A minibinder for Dnd system-associated protein 4

The target was Dnd system-associated protein 4 from Acidimicrobiales, possibly a single domain of it.

Target sequence: MVSSSRDYNPFSNIDLHIPAAFLEDVRRYAASQSGEGEGSQGILPFRRYVDLWTLAIAIGAAENNFMTLSSSDQHRFIQGSVLQGDVSRIEFLQLIAIAHAEDPYVISDPRRVIEIADGYAAGGIQILLDWLISGTFTPIQSLTKNLLVYSDEKTRSQ

Starting minibinder: RRRRRRRVFERAKRDIQRRFREAIRDGGDLDELLDLLEEFKEVVRSAPVENAEDLIYFVILVAAALELARR

In silico complex, binder last:
Amino acid sequence: MVSSSRDYNPFSNIDLHIPAAFLEDVRRYAASQSGEGEGSQGILPFRRYVDLWTLAIAIGAAENNFMTLSSSDQHRFIQGSVLQGDVSRIEFLQLIAIAHAEDPYVISDPRRVIEIADGYAAGGIQILLDWLISGTFTPIQSLTKNLLVYSDEKTRSQ
Amino acid sequence: RRRRRRRVFERAKRDIQRRFREAIRDGGDLDELLDLLEEFKEVVRSAPVENAEDLIYFVILVAAALELARR
């Protein structure tokens, strides 16, 4: 339903996290949460932190790397409200949570869904950052190439 | 010319997003997800990818397909 999907966001009051240790690296490649380009005034591969967070989750899940965030990780500033209306991303987060918990009822606990997502983001973020680095290509070109190679390797081996 | 290629890419991306949602809601049809993934690979190879938003649903497709394949 188009109107109900625009209002749908079970995570609107829940913060999204990445480990504090990666925040400086994230700021190098991503604009502010508002989606505006900032900092170096150059072309950033990520317009929004939530896009970097999502890619890290997907990589962590594909690698089956789940990391529990320590209690010392700071509560940082990606608001769940940024997911408003992004039905495909919301459904992806729920799929990951169901697979991780082996329990479809986990989606009735949106805080748990986000905890799981954050754990996979933590597990994937170093790989994502490594994929952005190249001496020859721009970060977005390097990411694109690595994703295409990764996808080919993963679907062939499965 | 680049503007026309961009419009073609955006339309393909939206179509793939819609089909992804349908595949997931229809019970996570792995064959459909793999078909979508192959289609999206060609779109990405032929398009002027400008930022990671262009790739987000490609990566979502990869992860979802791998998760279903583990079953």

All structures and binding effects described here came from computation, not from experiment.

The first trial swapped I24→L in the binder's first helix, and predicted affinity was essentially unchanged. Isoleucine had only grazed the target's L95, and leucine made no lasting contact with the target. A salt bridge appeared elsewhere, between binder E53 and target R47, without any evident benefit. The starting sequence remained the working design.

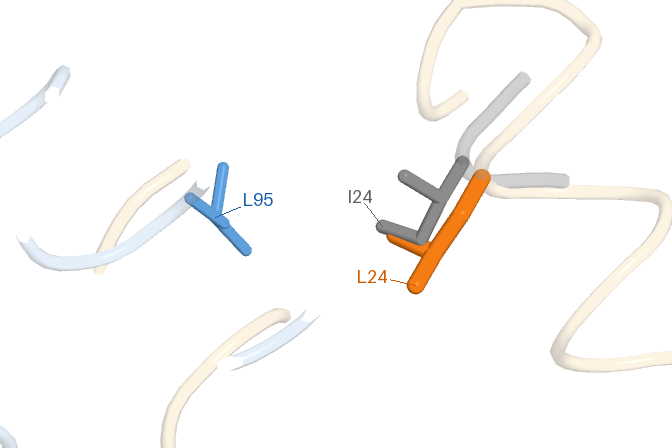
The I24→L swap near target L95, with the old side chain in gray, the new one in orange and target residues in blue. Only one of the repeated predictions is pictured each time, with dashes for its possible hydrogen bonds; only those that persist from model to model count as bonds in the text.

With V44→L, in the second helix, predicted affinity was higher. Valine had rested against the target's L148, and leucine kept the same partner. Leucine is larger and reaches farther from the backbone, so it probably covered that hydrophobic side chain more fully. Nearby, binder R45 stopped leaning on L148, while binder K41 settled against target D152. The swap became part of the working design.

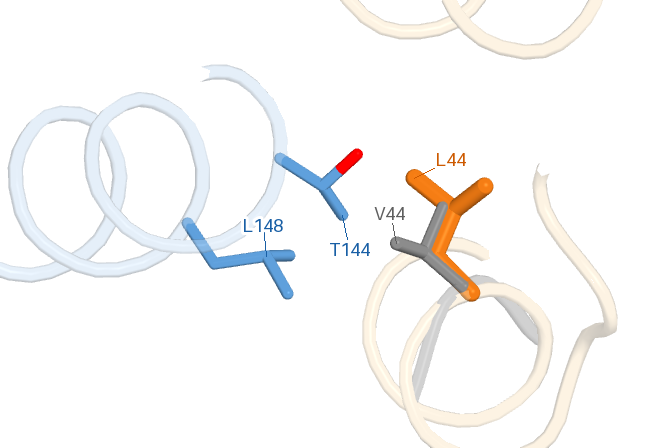
The V44→L swap with target T144 and L148.

A69→H, near the end of the third helix, came out behind in the prediction. The alanine had sat against the target's Q158, whereas histidine found no stable partner. A bulky, polar ring may have been harder to accommodate there than a methyl group, or may have weakened the end of the helix, which alanine favors. A69 stayed.

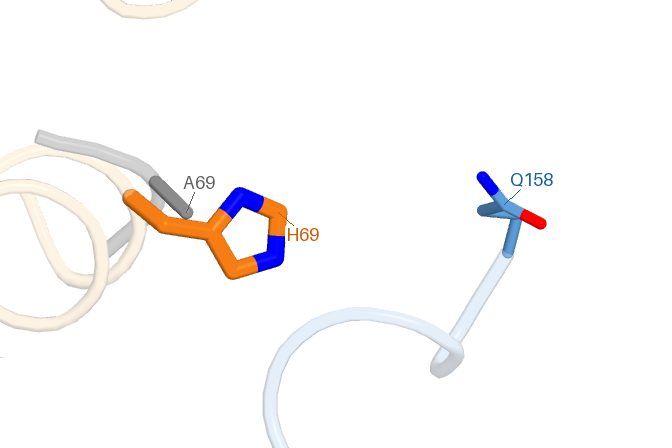
The A69→H swap with target Q158.

The next trial put R71→H at the binder's C-terminus, and the predicted effect was negligible. Neither arginine nor histidine held on to the target from this loop position, so giving up the positive charge apparently cost the interface nothing. The swap was not kept.

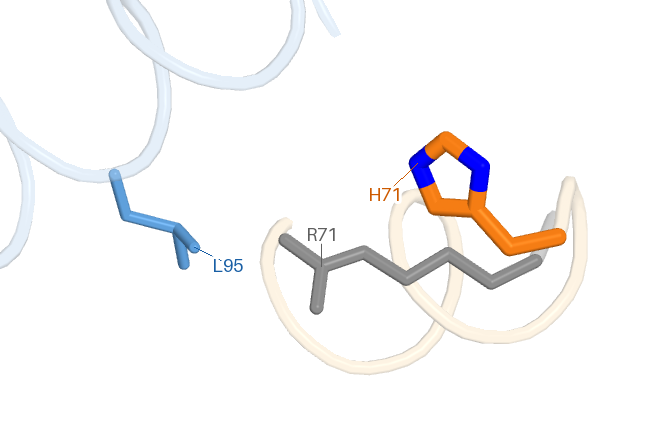
The R71→H swap with target L95.

V59→M, in the middle of the third helix, had a positive predicted effect. Valine had lain against the target's L55, A58 and L147. Methionine preserved those contacts and also reached target I59 and Y150. Its long, flexible, nonpolar side chain seems to have filled a hydrophobic recess whose far side valine could not reach.

The surroundings shifted too. Binder A63 met target A62 and binder V49 met target T144, while binder K41 lost its hydrogen bond to target T155 and its close fit against D152. M59 joined L44 in the working design.

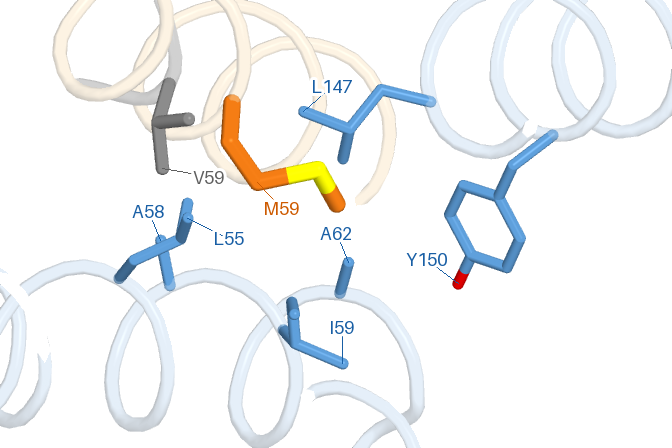
The V59→M swap among target L55, A58, I59, A62, L147 and Y150.

After L37→E, in the second helix, the prediction stayed about level. Leucine had only brushed the target's S151 and T155, while glutamate lay against T155 and hydrogen-bonded to both. A carboxylate is a natural partner for these hydroxyl-bearing residues, but it must shed water to reach them, and that cost may have canceled the gain. The working design kept L37.

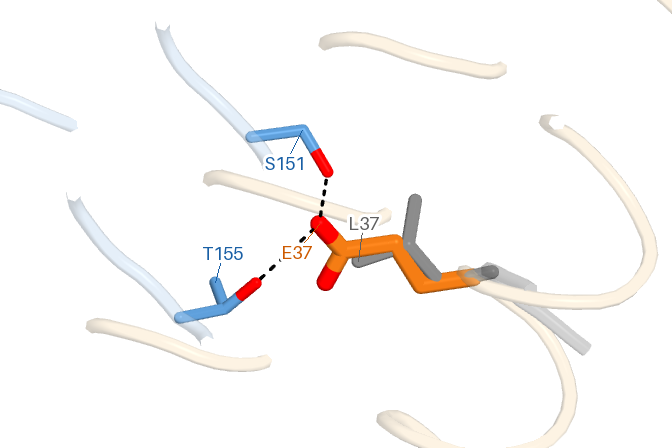
The L37→E swap with target S151 and T155.

A52→G and Y57→G, both early in the third helix, were tried together and came out ahead in the prediction. Alanine had contacted the target's F46 and made a backbone-to-backbone hydrogen bond with target P45. Glycine kept that bond, which needs no side chain, but let go of F46. The tyrosine had lain against target S88 and hydrogen-bonded to the backbone of target R89, and its replacement had no lasting contact at all.

Since both positions lost interactions, the contacts did not explain the gain. Removing bulk may have let the helix seat more comfortably, although glycine usually destabilizes a helix. Neither swap was tried alone, so neither could take the credit, and both were carried forward.

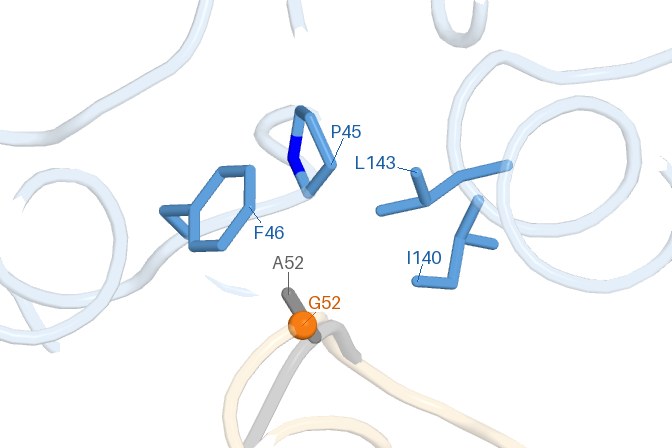
The A52→G swap with target P45, F46, I140 and L143.

N51→S, in the loop leading into the third helix, made no real difference to predicted affinity. Asparagine and serine both skimmed the target's P45, R47 and I140 without engaging them firmly. One small polar residue seemed as good as the other at this edge, and N51 was retained.

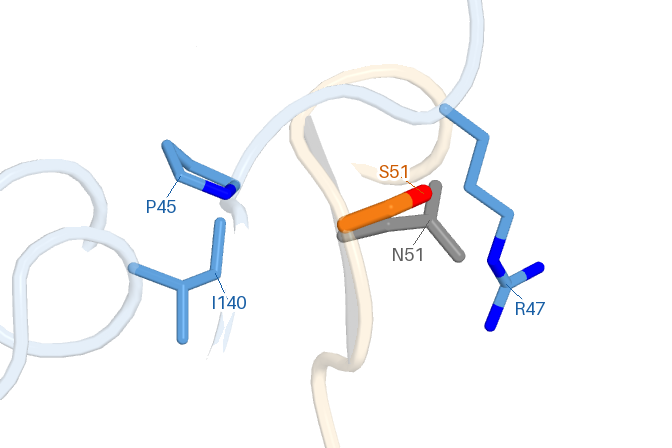
The N51→S swap with target P45, R47 and I140.

When E50→Y in the same loop was combined with F58→E in the third helix, predicted affinity was far lower. Position 50 made only glancing contact with the target's I140, whichever residue it held. At 58, phenylalanine had lain against target L147 and S151. Glutamate still touched both and added a hydrogen bond to S151, while binder V62 slipped from target Y150 onto S151.

Replacing an aromatic ring with a charge beside a leucine was the likelier source of the damage, since a single hydrogen bond seldom repays the burial of a carboxylate. The paired trial could not establish that, however. Both swaps were dropped.

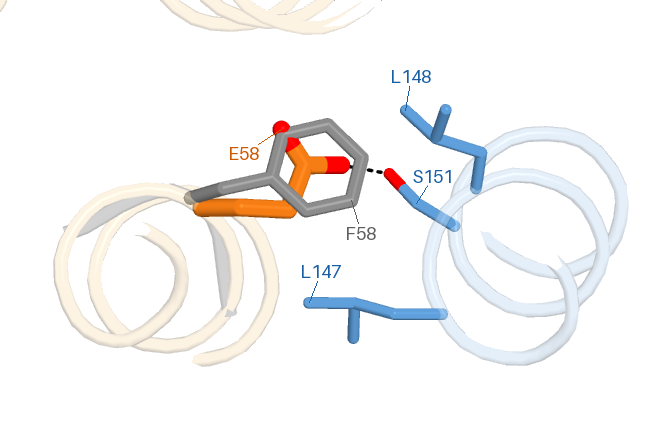
The F58→E swap with target L147, L148 and S151.

L44→S revisited the second helix, and its predicted effect was negative. Serine still touched the target's L148, but offered a small polar group where leucine had offered a broad nonpolar surface. Farther off, binder R70 lost its hydrogen bond to the backbone of target A61. Valine, leucine and serine had all reached L148, and leucine beat both of the others, which suggested that the amount of hydrophobic cover mattered more than contact alone. L44 stayed.

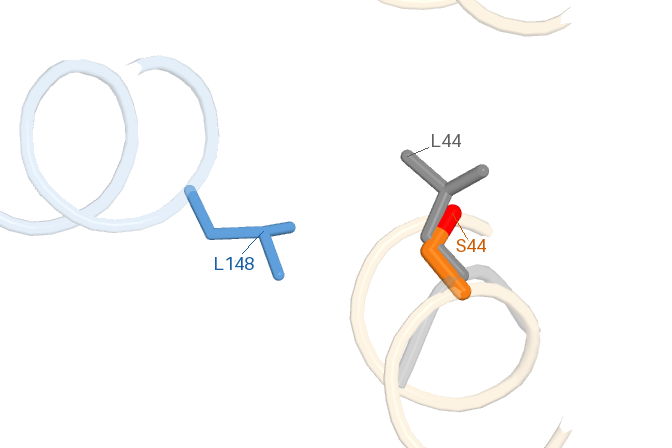
The L44→S swap with target L148.

The prediction hardly moved for N51→R. Where asparagine had only skirted the target, arginine lay against target R47, which also brought like charges close together. The added contact and the repulsion may have offset each other, or both may have mattered little in an exposed loop. The working design was left alone.

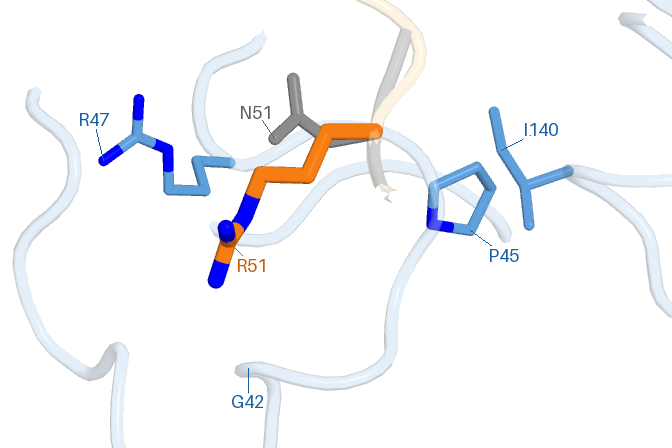
The N51→R swap with target G42, P45, R47 and I140.

L36→I, in the second helix, left predicted affinity about where it was. Neither residue made sustained contact with the target, and exchanging one hydrophobic isomer for the other presumably did little to the binder's own fold. It was not adopted.

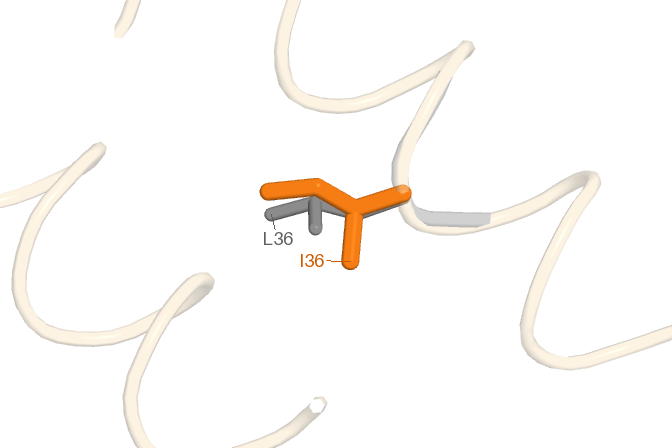
The L36→I swap, with no target residue close enough to be drawn.

Further along that helix, K41→H was about neutral in the prediction. Lysine had lain across the target's L148, S151 and D152 and formed a salt bridge with D152. Histidine stayed against L148 and D152 but lost S151 and the salt bridge, and binder R45 lost its own bridge to D152 as well. At the same time, binder E38 no longer sat close to that aspartate, which may have relieved some repulsion. These ion pairs seemed to be worth little on balance. K41 remained.

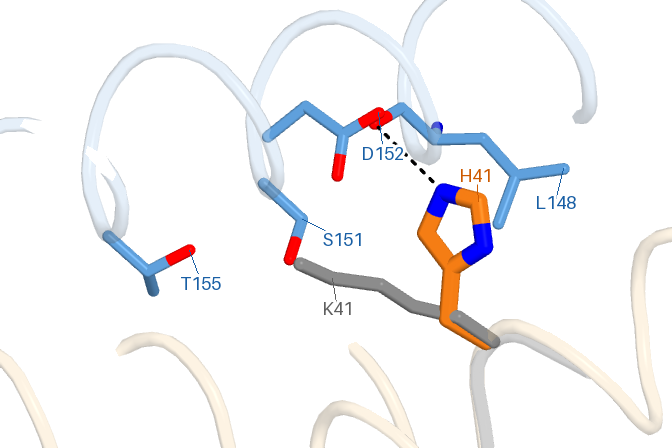
The K41→H swap with target L148, S151, D152 and T155.

Pairing N51→S with L66→E, late in the third helix, gave no appreciable change in predicted affinity. This time the serine rested against the target's R47. Leucine at 66 had contacted target A62 and K154, and glutamate kept only K154, without forming a salt bridge to it. Because N51→S had been neutral alone, position 66 appeared to tolerate a charge, perhaps helped by the neighboring lysine. Neither swap was kept.

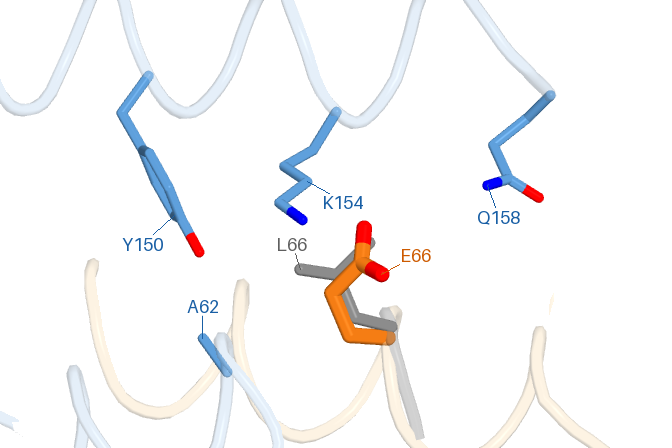
The L66→E swap with target A62, Y150, K154 and Q158.

N51→S was then combined with A64→I in the third helix, and the pair came out roughly even with the working design in the prediction. Serine, like asparagine, only grazed the target's P45, R47 and I140. Isoleucine reached target L95, which alanine had not, and binder E50 gained a salt bridge to target R47. The new hydrophobic contact may have been too peripheral to count for much. The pair was set aside.

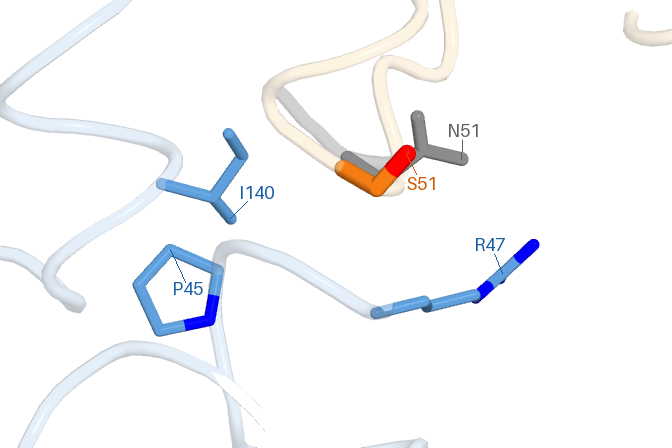
The N51→S swap with target P45, R47 and I140.

For V62→S, in the third helix, predicted affinity was much lower. Valine had pressed against the target's Y150, whereas serine lost that contact and only brushed target S151. Binder L34 and L37 also came away from target T155, so the disturbance extended to the second helix. The valine probably both covered the tyrosine with nonpolar surface and supported the neighboring packing, jobs that a small hydroxyl side chain could not do. V62 was retained.

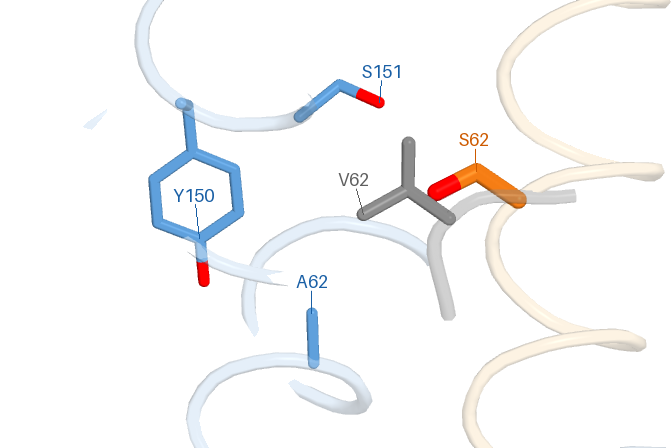
The V62→S swap with target A62, Y150 and S151.

E67→A, toward the end of the same helix, had little or no predicted effect. Glutamate had been in marginal contact with the target's A99, and alanine made no steady contact. The charge seemed to contribute little, and the working design did not change.

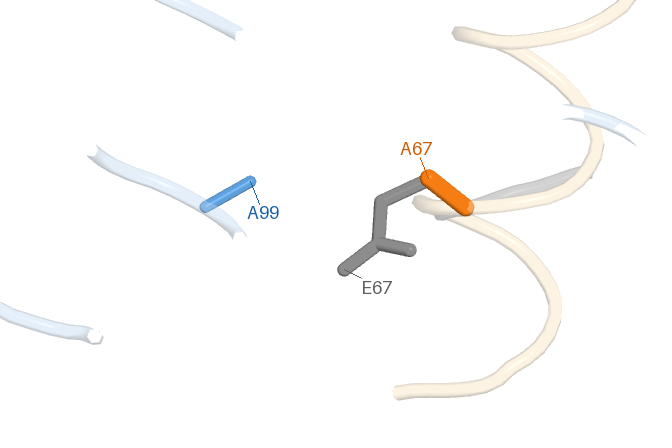
The E67→A swap with target A99.

The best design overall carried V44→L, A52→G, Y57→G and V59→M. It came out far ahead of the starting sequence in the prediction, and its interface was modelled with confidence.

Final minibinder: RRRRRRRVFERAKRDIQRRFREAIRDGGDLDELLDLLEEFKEVLRSAPVENGEDLIGFMILVAAALELARR

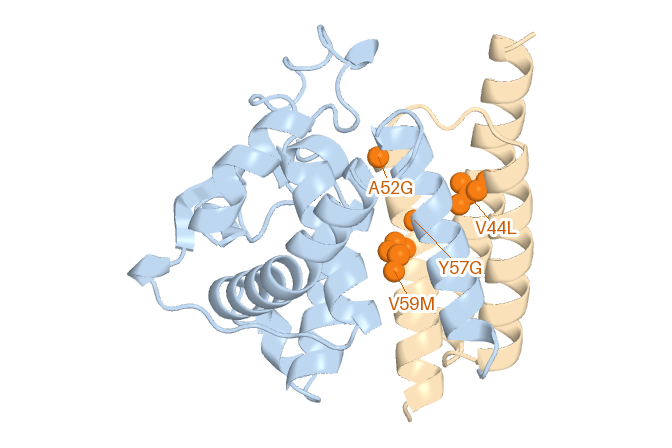
The whole final complex, with the target in pale blue, the binder in pale orange and the side chains that differ from the start as orange spheres.

What the predictions favored against this target was nonpolar coverage of its helical face by the binder's second and third helices. The clearest preferences were for a long, flexible hydrophobe such as methionine at binder 59, reaching target L55, A58, I59, L147 and Y150, for a nonpolar residue such as valine at 62 against Y150, and for leucine at 44 over L148. Phenylalanine at 58, against target L147 and S151, probably belonged with them. Binder L55 on target L143, T144 and L147, binder I56 on target D51 and T54, and binder I60 on target F92 completed the modelled core, though they were never varied.

At the start of the third helix, the predictions favored glycine at binder 52 and 57 as a pair, with the backbone hydrogen bond to target P45 intact. Binder 24, 36, 37, 41, 51, 64, 66, 67 and 71 tolerated the swaps tried, and extra hydrogen bonds or salt bridges around the rim brought no clear predicted gain. The things to avoid were a small polar residue at 44 or 62, histidine in place of alanine at 69 and, most likely, a negative charge at 58.